Mutations in a nanobody modelled against an arginine transporter from Rhodobacterales

Target sequence, possibly a single domain of the transporter: MTRAASGPISRACLSSDRKSRNSQLCGCIQAAADRTLSKSDQNLAASFYGNPQKAQDVRQSNRTGDEIFWQKYKNYSETAEAICQIR

Starting nanobody, numbered sequentially along the chain: QVQLVESGGGSVQAGGSLRLSCAASGQTLDSLVVGWFRQAPGKEREGVAALRAIIEFRYYADSVKGRFTVSLDNAKNTVYLQMNSLKPEDTALYYCAARRSSSSFELREEEVDYWGQGTQVTVSA

Structure prediction before any mutation:
Amino acid sequence: MTRAASGPISRACLSSDRKSRNSQLCGCIQAAADRTLSKSDQNLAASFYGNPQKAQDVRQSNRTGDEIFWQKYKNYSETAEAICQIR
Amino acid sequence: QVQLVESGGGSVQAGGSLRLSCAASGQTLDSLVVGWFRQAPGKEREGVAALRAIIEFRYYADSVKGRFTVSLDNAKNTVYLQMNSLKPEDTALYYCAARRSSSSFELREEEVDYWGQGTQVTVSA
């Protein structure tokens, strides 16, 4: 069964104002998130689409939970960038 | 080998807006960390904004957040810097910059692989 991944990342991506967003890319980054982030981590990552400052705050945070999340988020980013293309 | 060509610089009154463009050739921008630096006379070059396009991660210098927005038009392989509510202290030579995404997460000046030529922005009181 081949289907676009669905979940909080793909929903946030599809709802973004970016003119270059498309369902293929949004599904791909969700698949990367499924491999690298728990459900609660995916919800936090999805919130960054509407609030880039929150993402910067988490990146700069010294709270243990935020530091752990950030390492997983970087892994998600690397995975997505390795397997997904905008075109 | 990526070439970056900036445009959109100029003179504007304080409170005004400008949109800088950076067209890339040689490689698609979605495989790069792209952003903008600026250098005012007598100051060190500083990062202004950056974008990791695939995951839509953006970050901004504190001095410009809320006023500047970085974005990508993938069809034109062009990154933009929308500058609103401009102030005289925003006067600087603005550079488009890019780095391969496999490096550190942030776009640090010492890790930039490709620079544009720079475009002047002058904000008069």

All structures and binding effects described here were computed, and none was measured.

The first step combined T28L and S31N in CDR1 with I55V in CDR2. T28 had rested against target R87, S31 had no lasting contact, and I55 had met target Y73, Y76 and S77. The combination was predicted to be helpful and became the current lead. L28 touched target I86, while N31 lay against target Q85 and I86 and hydrogen-bonded to the I86 backbone. V55 kept target Y76 and S77 and made a backbone hydrogen bond with target Y49. The asparagine probably helped secure the target's C-terminal tail, although no mutation could be credited alone.

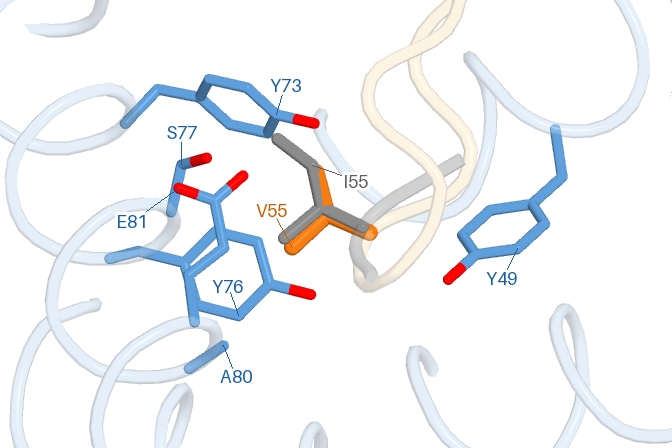
Binder I55V near target Y49, Y73, Y76 and S77, with the old side chain in gray, the new one in orange and target residues in blue. Each close-up shows one of several predicted models, with close polar atoms joined by dashes; the text counts only contacts that most of the models share.

Next came V55W, E56H and Y59T, all in CDR2. V55 had touched target Y49, Y76 and S77, E56 had engaged target S16, R18 and Y49, and Y59 had grazed target Q56 and R59. The prediction was that these were very harmful, and they were dropped. No reliable binding arrangement emerged. Tryptophan may have been too bulky, or the acid near target R18 may have been missed.

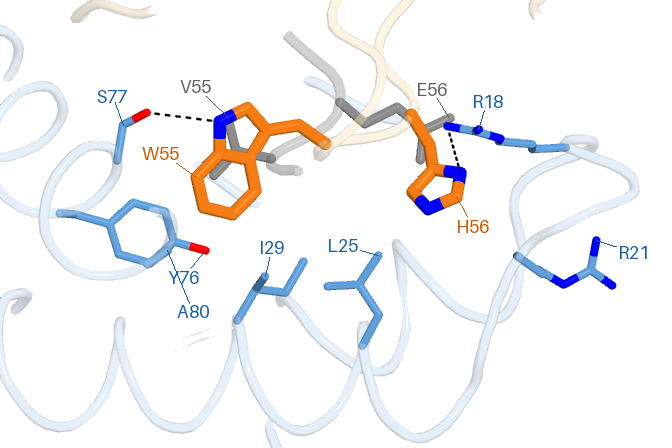
Binder V55W and E56H near target R18, L25, I29 and Y76.

N31S and V55I restored the starting residues where N31 had held target Q85 and I86 and V55 had met target Y49, Y76 and S77. This reversal was predicted to be harmful and was not kept. S31 lost hold of the tail, and I55 regained target Y73 but lacked the bond to target Y49. The earlier gain therefore seemed to owe something to N31, V55 or both.

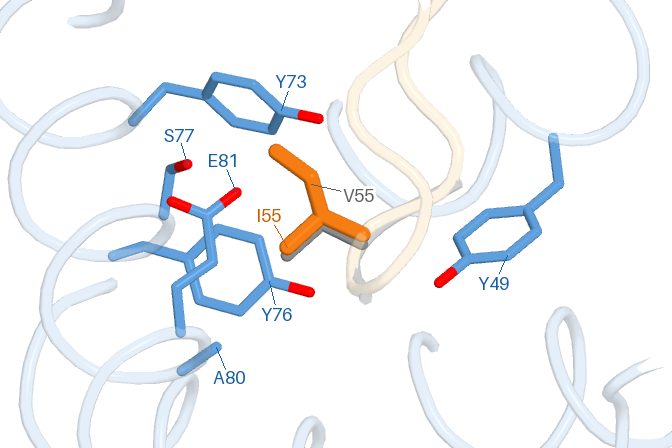
Binder V55I near target Y49, Y73, Y76 and S77.

The following step made D30F, N31H and V55L. D30 had formed a salt bridge with target R18 and touched target I86, N31 had bonded to the I86 backbone, and V55 had lain against target Y76 and S77. Predicted to be very harmful, the set was discarded. F30 met target L25 and I86, H31 bonded to target E81, and L55 reached target I29. The binder shifted and its R52 lost a salt bridge with target E81, suggesting that the larger side chains fitted only by displacing it.

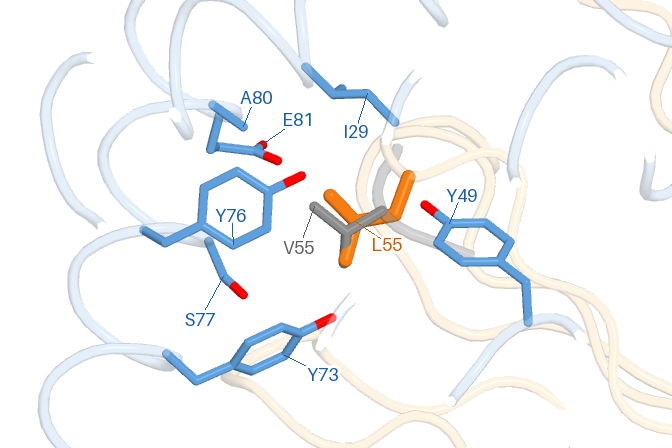
Binder V55L near target I29, Y49 and Y76.

I54V shortened a CDR2 side chain that had nestled among target L25, A80, E81 and C84. It was predicted to be harmful, so isoleucine stayed. Valine retained only A80 and E81 of those partners. With one carbon fewer, it probably left this largely nonpolar patch underfilled.

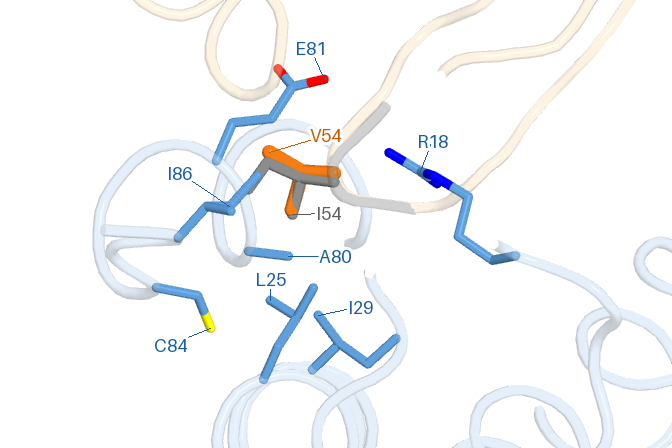
Binder I54V near target L25, A80, E81 and C84.

R52H replaced the CDR2 arginine that had hydrogen-bonded to target S77 and paired with target E81. This mutation was predicted to be very harmful and was rejected. Histidine still bonded to target E81, but the salt bridge vanished and binder I54 lost target L25 and C84. A shorter, mostly neutral side chain was apparently a poor substitute beside this acid.

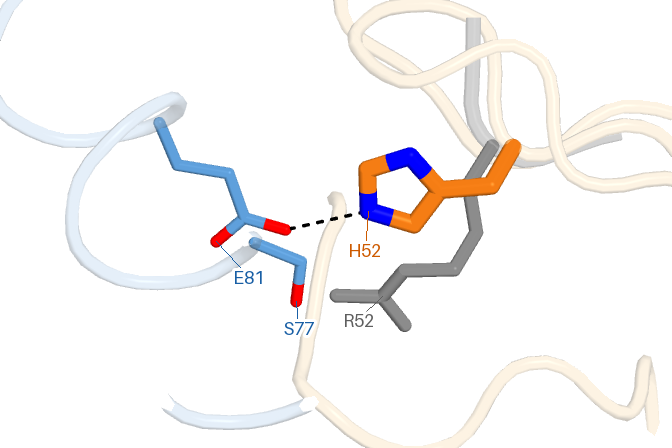
Binder R52H with target S77 and E81.

V112Y altered a CDR3 residue that had made no persistent contact with the target. The change was predicted to be helpful and entered the current lead. Tyrosine also stayed clear of the target, but binder F105 gained contact with target S77 and a backbone hydrogen bond with target R59, and framework K65 paired with target D57. The effect was presumably indirect, perhaps through the shape of CDR3.

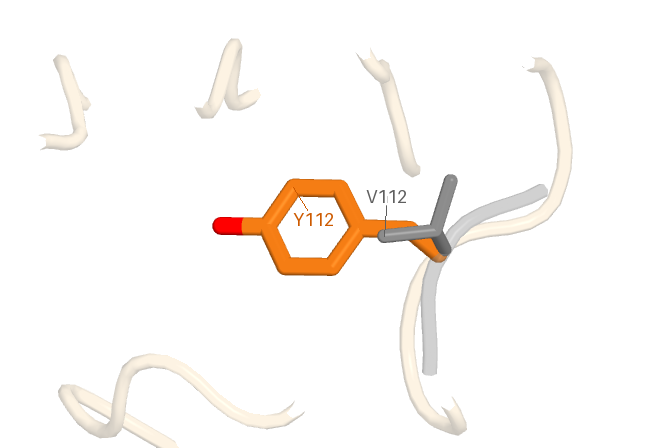
Binder V112Y, with no target residue close enough to be drawn.

N31M was then paired with I54V. N31 had held target Q85 and I86, and I54 had reached target L25, A80, E81 and C84. Together they were predicted to be very harmful, and neither was retained. M31 touched only target Q85, and V54 again lost target L25 and C84. Losing the asparagine's hydrogen bond likely added to the cost already seen for valine.

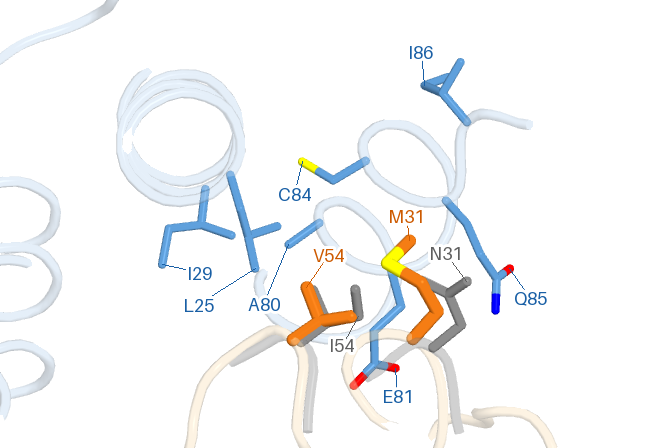
Binder I54V and N31M near target L25, C84, Q85 and I86.

In CDR3, S101H and S103H replaced a serine that had bonded to target E81 and another that had brushed target K74 and E78. The pair was predicted to be harmless but no real improvement, so the current lead stood. H101 kept the bond to target E81, and H103 added one to target E78. Losses elsewhere, including binder F105's contacts with target Y73 and S77, may have offset that gain.

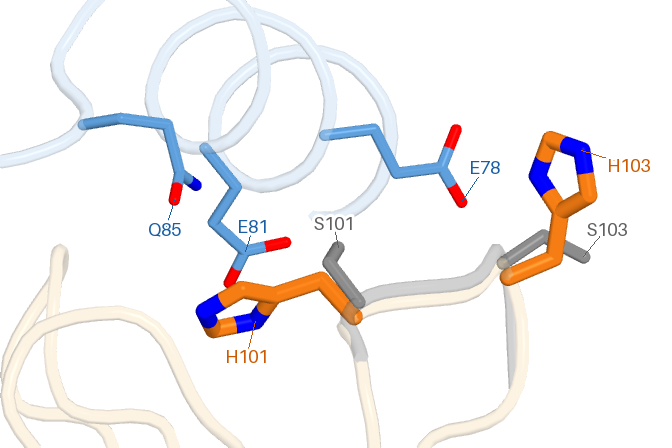
Binder S101H and S103H near target E78, E81 and Q85.

Another step joined I54R, V55I and F105L. I54 had occupied the patch around target L25 and A80, V55 had touched target Y76 and S77, and F105 had lain against target W70, Y73, K74 and S77. These mutations were predicted to be very harmful and were abandoned. The binder could not be placed with confidence. A charge in the nonpolar patch was a plausible cause, as was the loss of the aromatic ring.

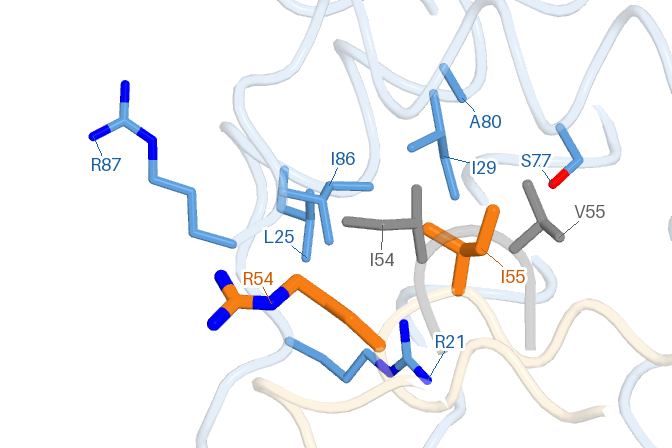
Binder I54R and V55I near target L25, I29, S77 and A80.

E56D shortened the acid that had paired with target R18 and touched target Y49. It was predicted to be harmless, with about the same standing, and was not adopted. Aspartate preserved both interactions, suggesting that the length of the acid mattered little.

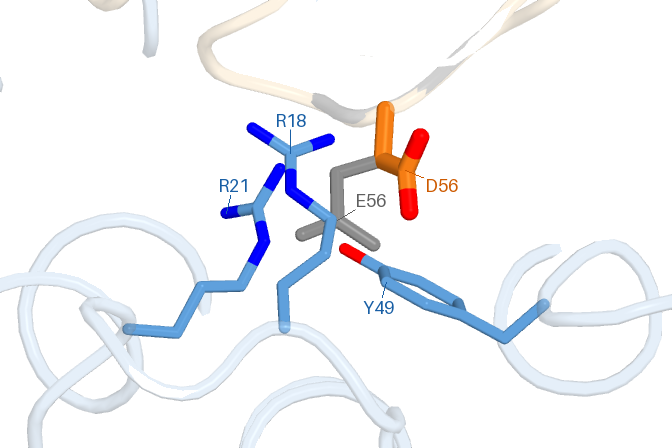
Binder E56D near target R18 and Y49.

N31S and V55I were tried again, now with F105L. N31 had gripped the target's tail, V55 had met target Y76 and S77, and F105 had spanned target R59, W70, Y73, K74 and S77. The three were predicted to be very harmful and were set aside. S31 only skimmed target Q85, I55 added target Y73, and L105 retained just target W70. The drop exceeded that from N31S and V55I on the earlier lead, pointing to an added cost from leucine.

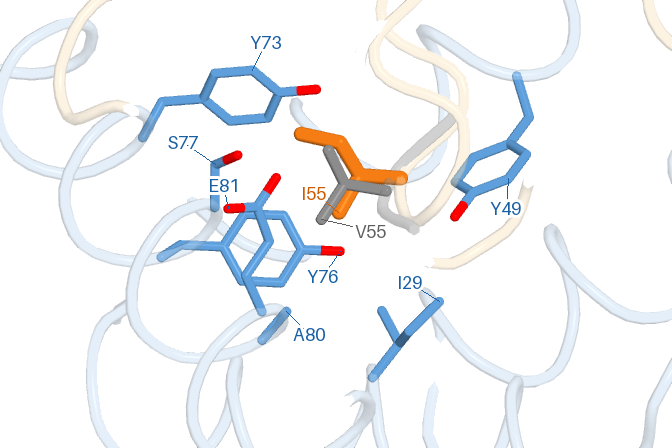
Binder V55I near target Y73, Y76 and S77.

F105G removed the ring that had covered target W70, Y73, K74 and S77, at a residue whose backbone had bonded to target R59. On its own, this was predicted to be very harmful, and phenylalanine remained. Glycine kept no stable contact, and binder F57 lost target F48 and R59. The ring thus appeared to be a major anchor, though glycine may also have loosened the loop.

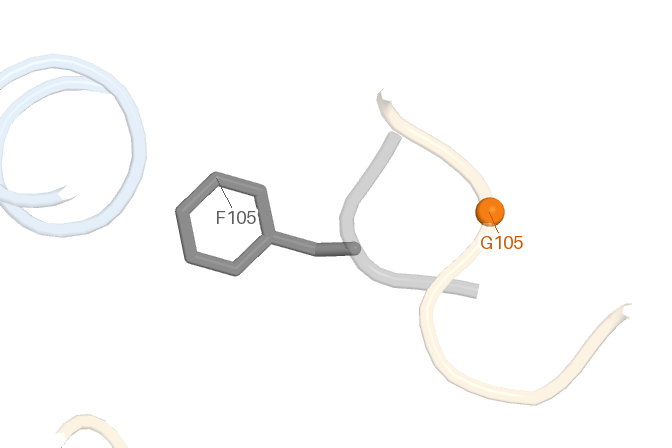
Binder F105G, with the old binder laid onto the new pose and no target residue close enough to be drawn.

R58Q neutralized a CDR2 arginine that had sat near the like charge of target R18. The mutation was predicted to be very harmful and was not carried forward. Q58 touched target P52, but the binder moved, separating its N31 from target Q85, its I54 from target A80 and its E56 from target Y49. The contacts did not explain why removing an apparent repulsion disturbed the fit.

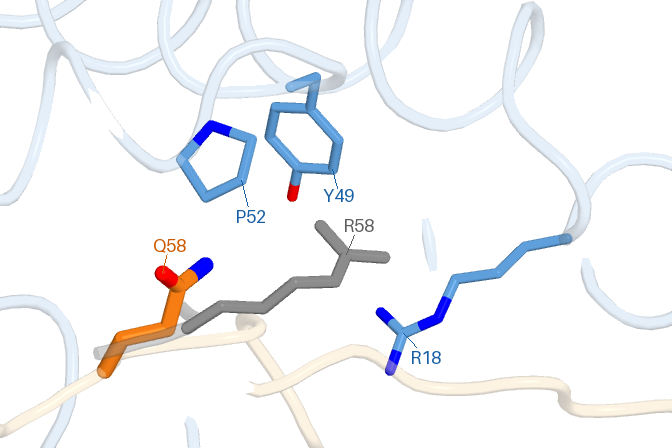
Binder R58Q near target R18, Y49 and P52.

L28T was combined with F105L. L28 had only lightly touched target I86, whereas F105 had rested on the target helix bearing W70, Y73, K74 and S77. The two were predicted to be very harmful, leaving the current lead unchanged. T28 made contact with target I86, but L105 merely grazed target R59. Given the glycine result, the missing ring was the likelier cause.

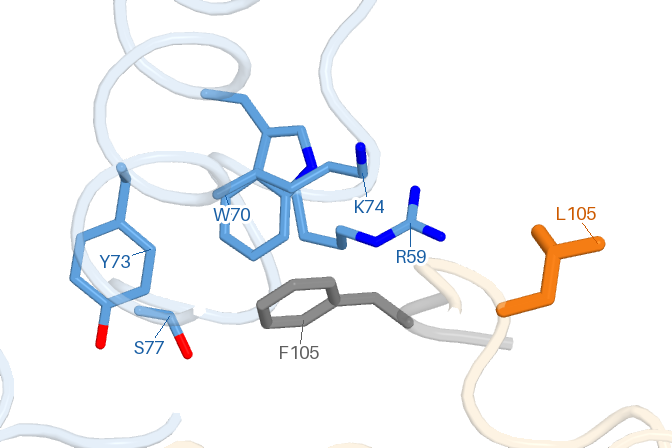
Binder F105L near target R59, W70, Y73, K74 and S77.

I54P, R58Y and S103R followed. I54 had filled the patch at target L25, A80, E81 and C84, R58 had neighbored target R18, and S103 had skirted target K74 and E78. This set was predicted to be very harmful and was dropped. No dependable complex was obtained, so the cause remained uncertain, but single mutations had already shown binder positions 54 and 58 to be sensitive.

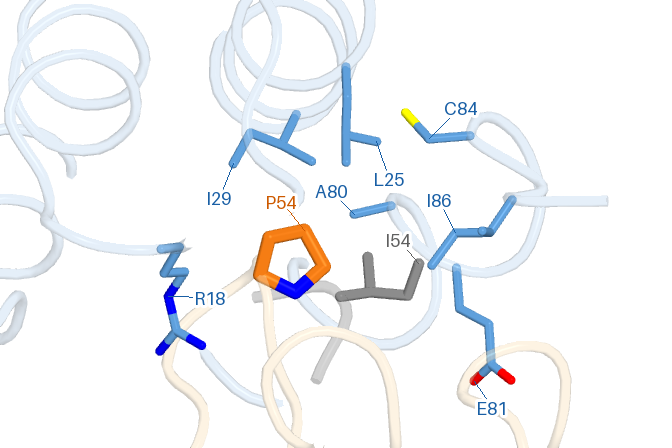
Binder I54P near target L25, A80, E81 and C84.

D30A and A53P changed a CDR1 residue that had touched target I86 and a CDR2 residue with no regular target partner. They were predicted to be helpful, and both joined the current lead. A30 only brushed target I86, and P53 made no lasting contact. Binder I54 gained target Q85 but lost target L25, and binder R52 lost its bond to target S77. These contacts did not account for the gain, although proline may have stiffened CDR2 in a suitable shape.

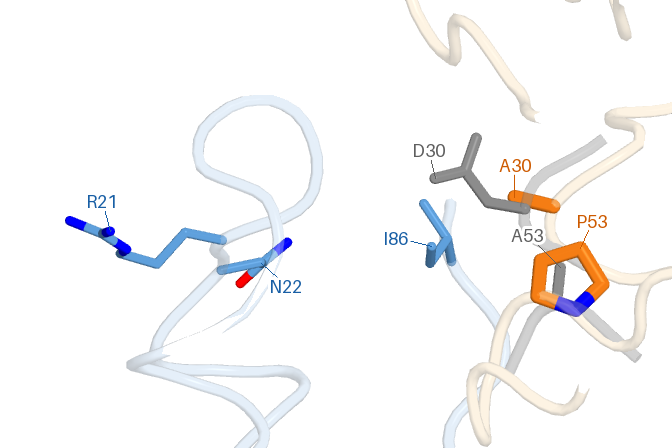
Binder D30A and A53P near target R21, N22 and I86.

L28D and Y59F replaced residues that had leaned on target I86 and target R59, respectively. The pair was predicted to be harmful and was not kept. D28 made only glancing contact with target I86 and R87, while F59 touched target Q56 and R59. An acid probably suited the nonpolar I86 less well than leucine, but the loss of the tyrosine hydroxyl could also have mattered.

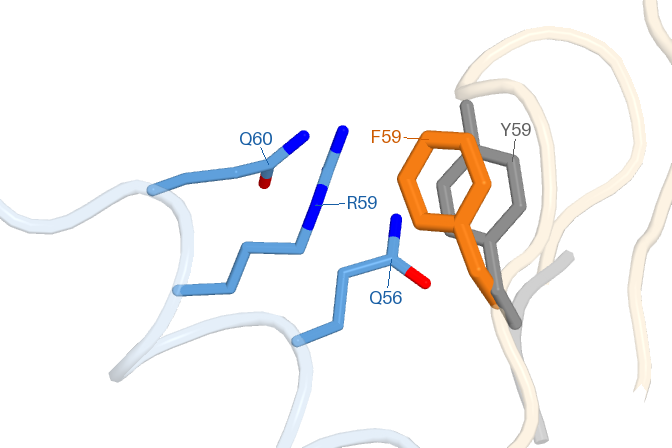
Binder Y59F near target Q56, R59 and Q60.

N31Y, F57D and S101N were made together. N31 had held target Q85 and I86, F57 had lain among target A55, R59, W70 and Y73, and S101 had bonded to target E81. They were predicted to be very harmful and were discarded. Modelling gave no trustworthy placement of the binder. An acid in place of a ring against target aromatics was a likely liability, though it was not tested alone.

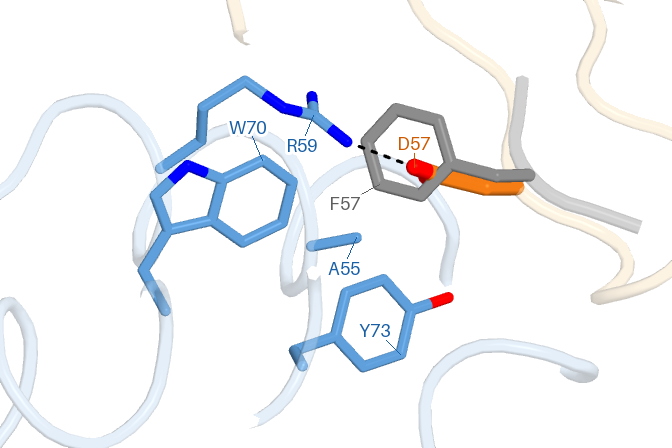
Binder F57D near target A55, R59, W70 and Y73.

The best design carried T28L, D30A, S31N, A53P, I55V and V112Y. It was predicted to bind far better than the starting nanobody, with a confidently modelled interface.

Final sequence: QVQLVESGGGSVQAGGSLRLSCAASGQLLANLVVGWFRQAPGKEREGVAALRPIVEFRYYADSVKGRFTVSLDNAKNTVYLQMNSLKPEDTALYYCAARRSSSSFELREEEYDYWGQGTQVTVSA

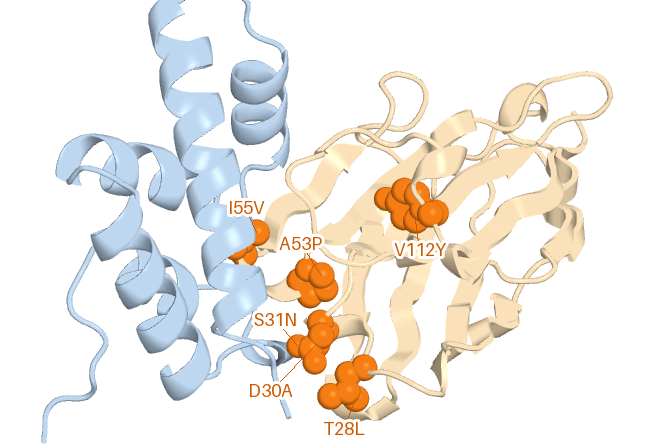
The final complex, with the target in pale blue, the binder in pale orange and side chains that differ from the start as orange spheres.

Overall, the predictions favored aromatic rings against target W70 and Y73, supplied by binder F105 and F57, and isoleucine at binder position 54 against target A80 and C84. Target E81 was best served by a salt bridge from binder R52, accompanied by a hydrogen bond from binder position 101, while target R59 paired with binder E106. Either acid was tolerated at binder position 56. The favored designs also had N31 bonding to the backbone of target I86, L28 beside that residue, and a compact V55 against target Y76 and S77, although these choices were never isolated. Away from direct contact, binder Y112 was favored, as were A30 and P53 as a pair.

The predictions argued against removing the ring at binder position 105, shortening I54, or replacing R52 or R58, despite the latter's seemingly unfavorable charge. Combinations that put bulkier residues at binder positions 31 or 55, or charges at 28, 54 or 57, also fared poorly.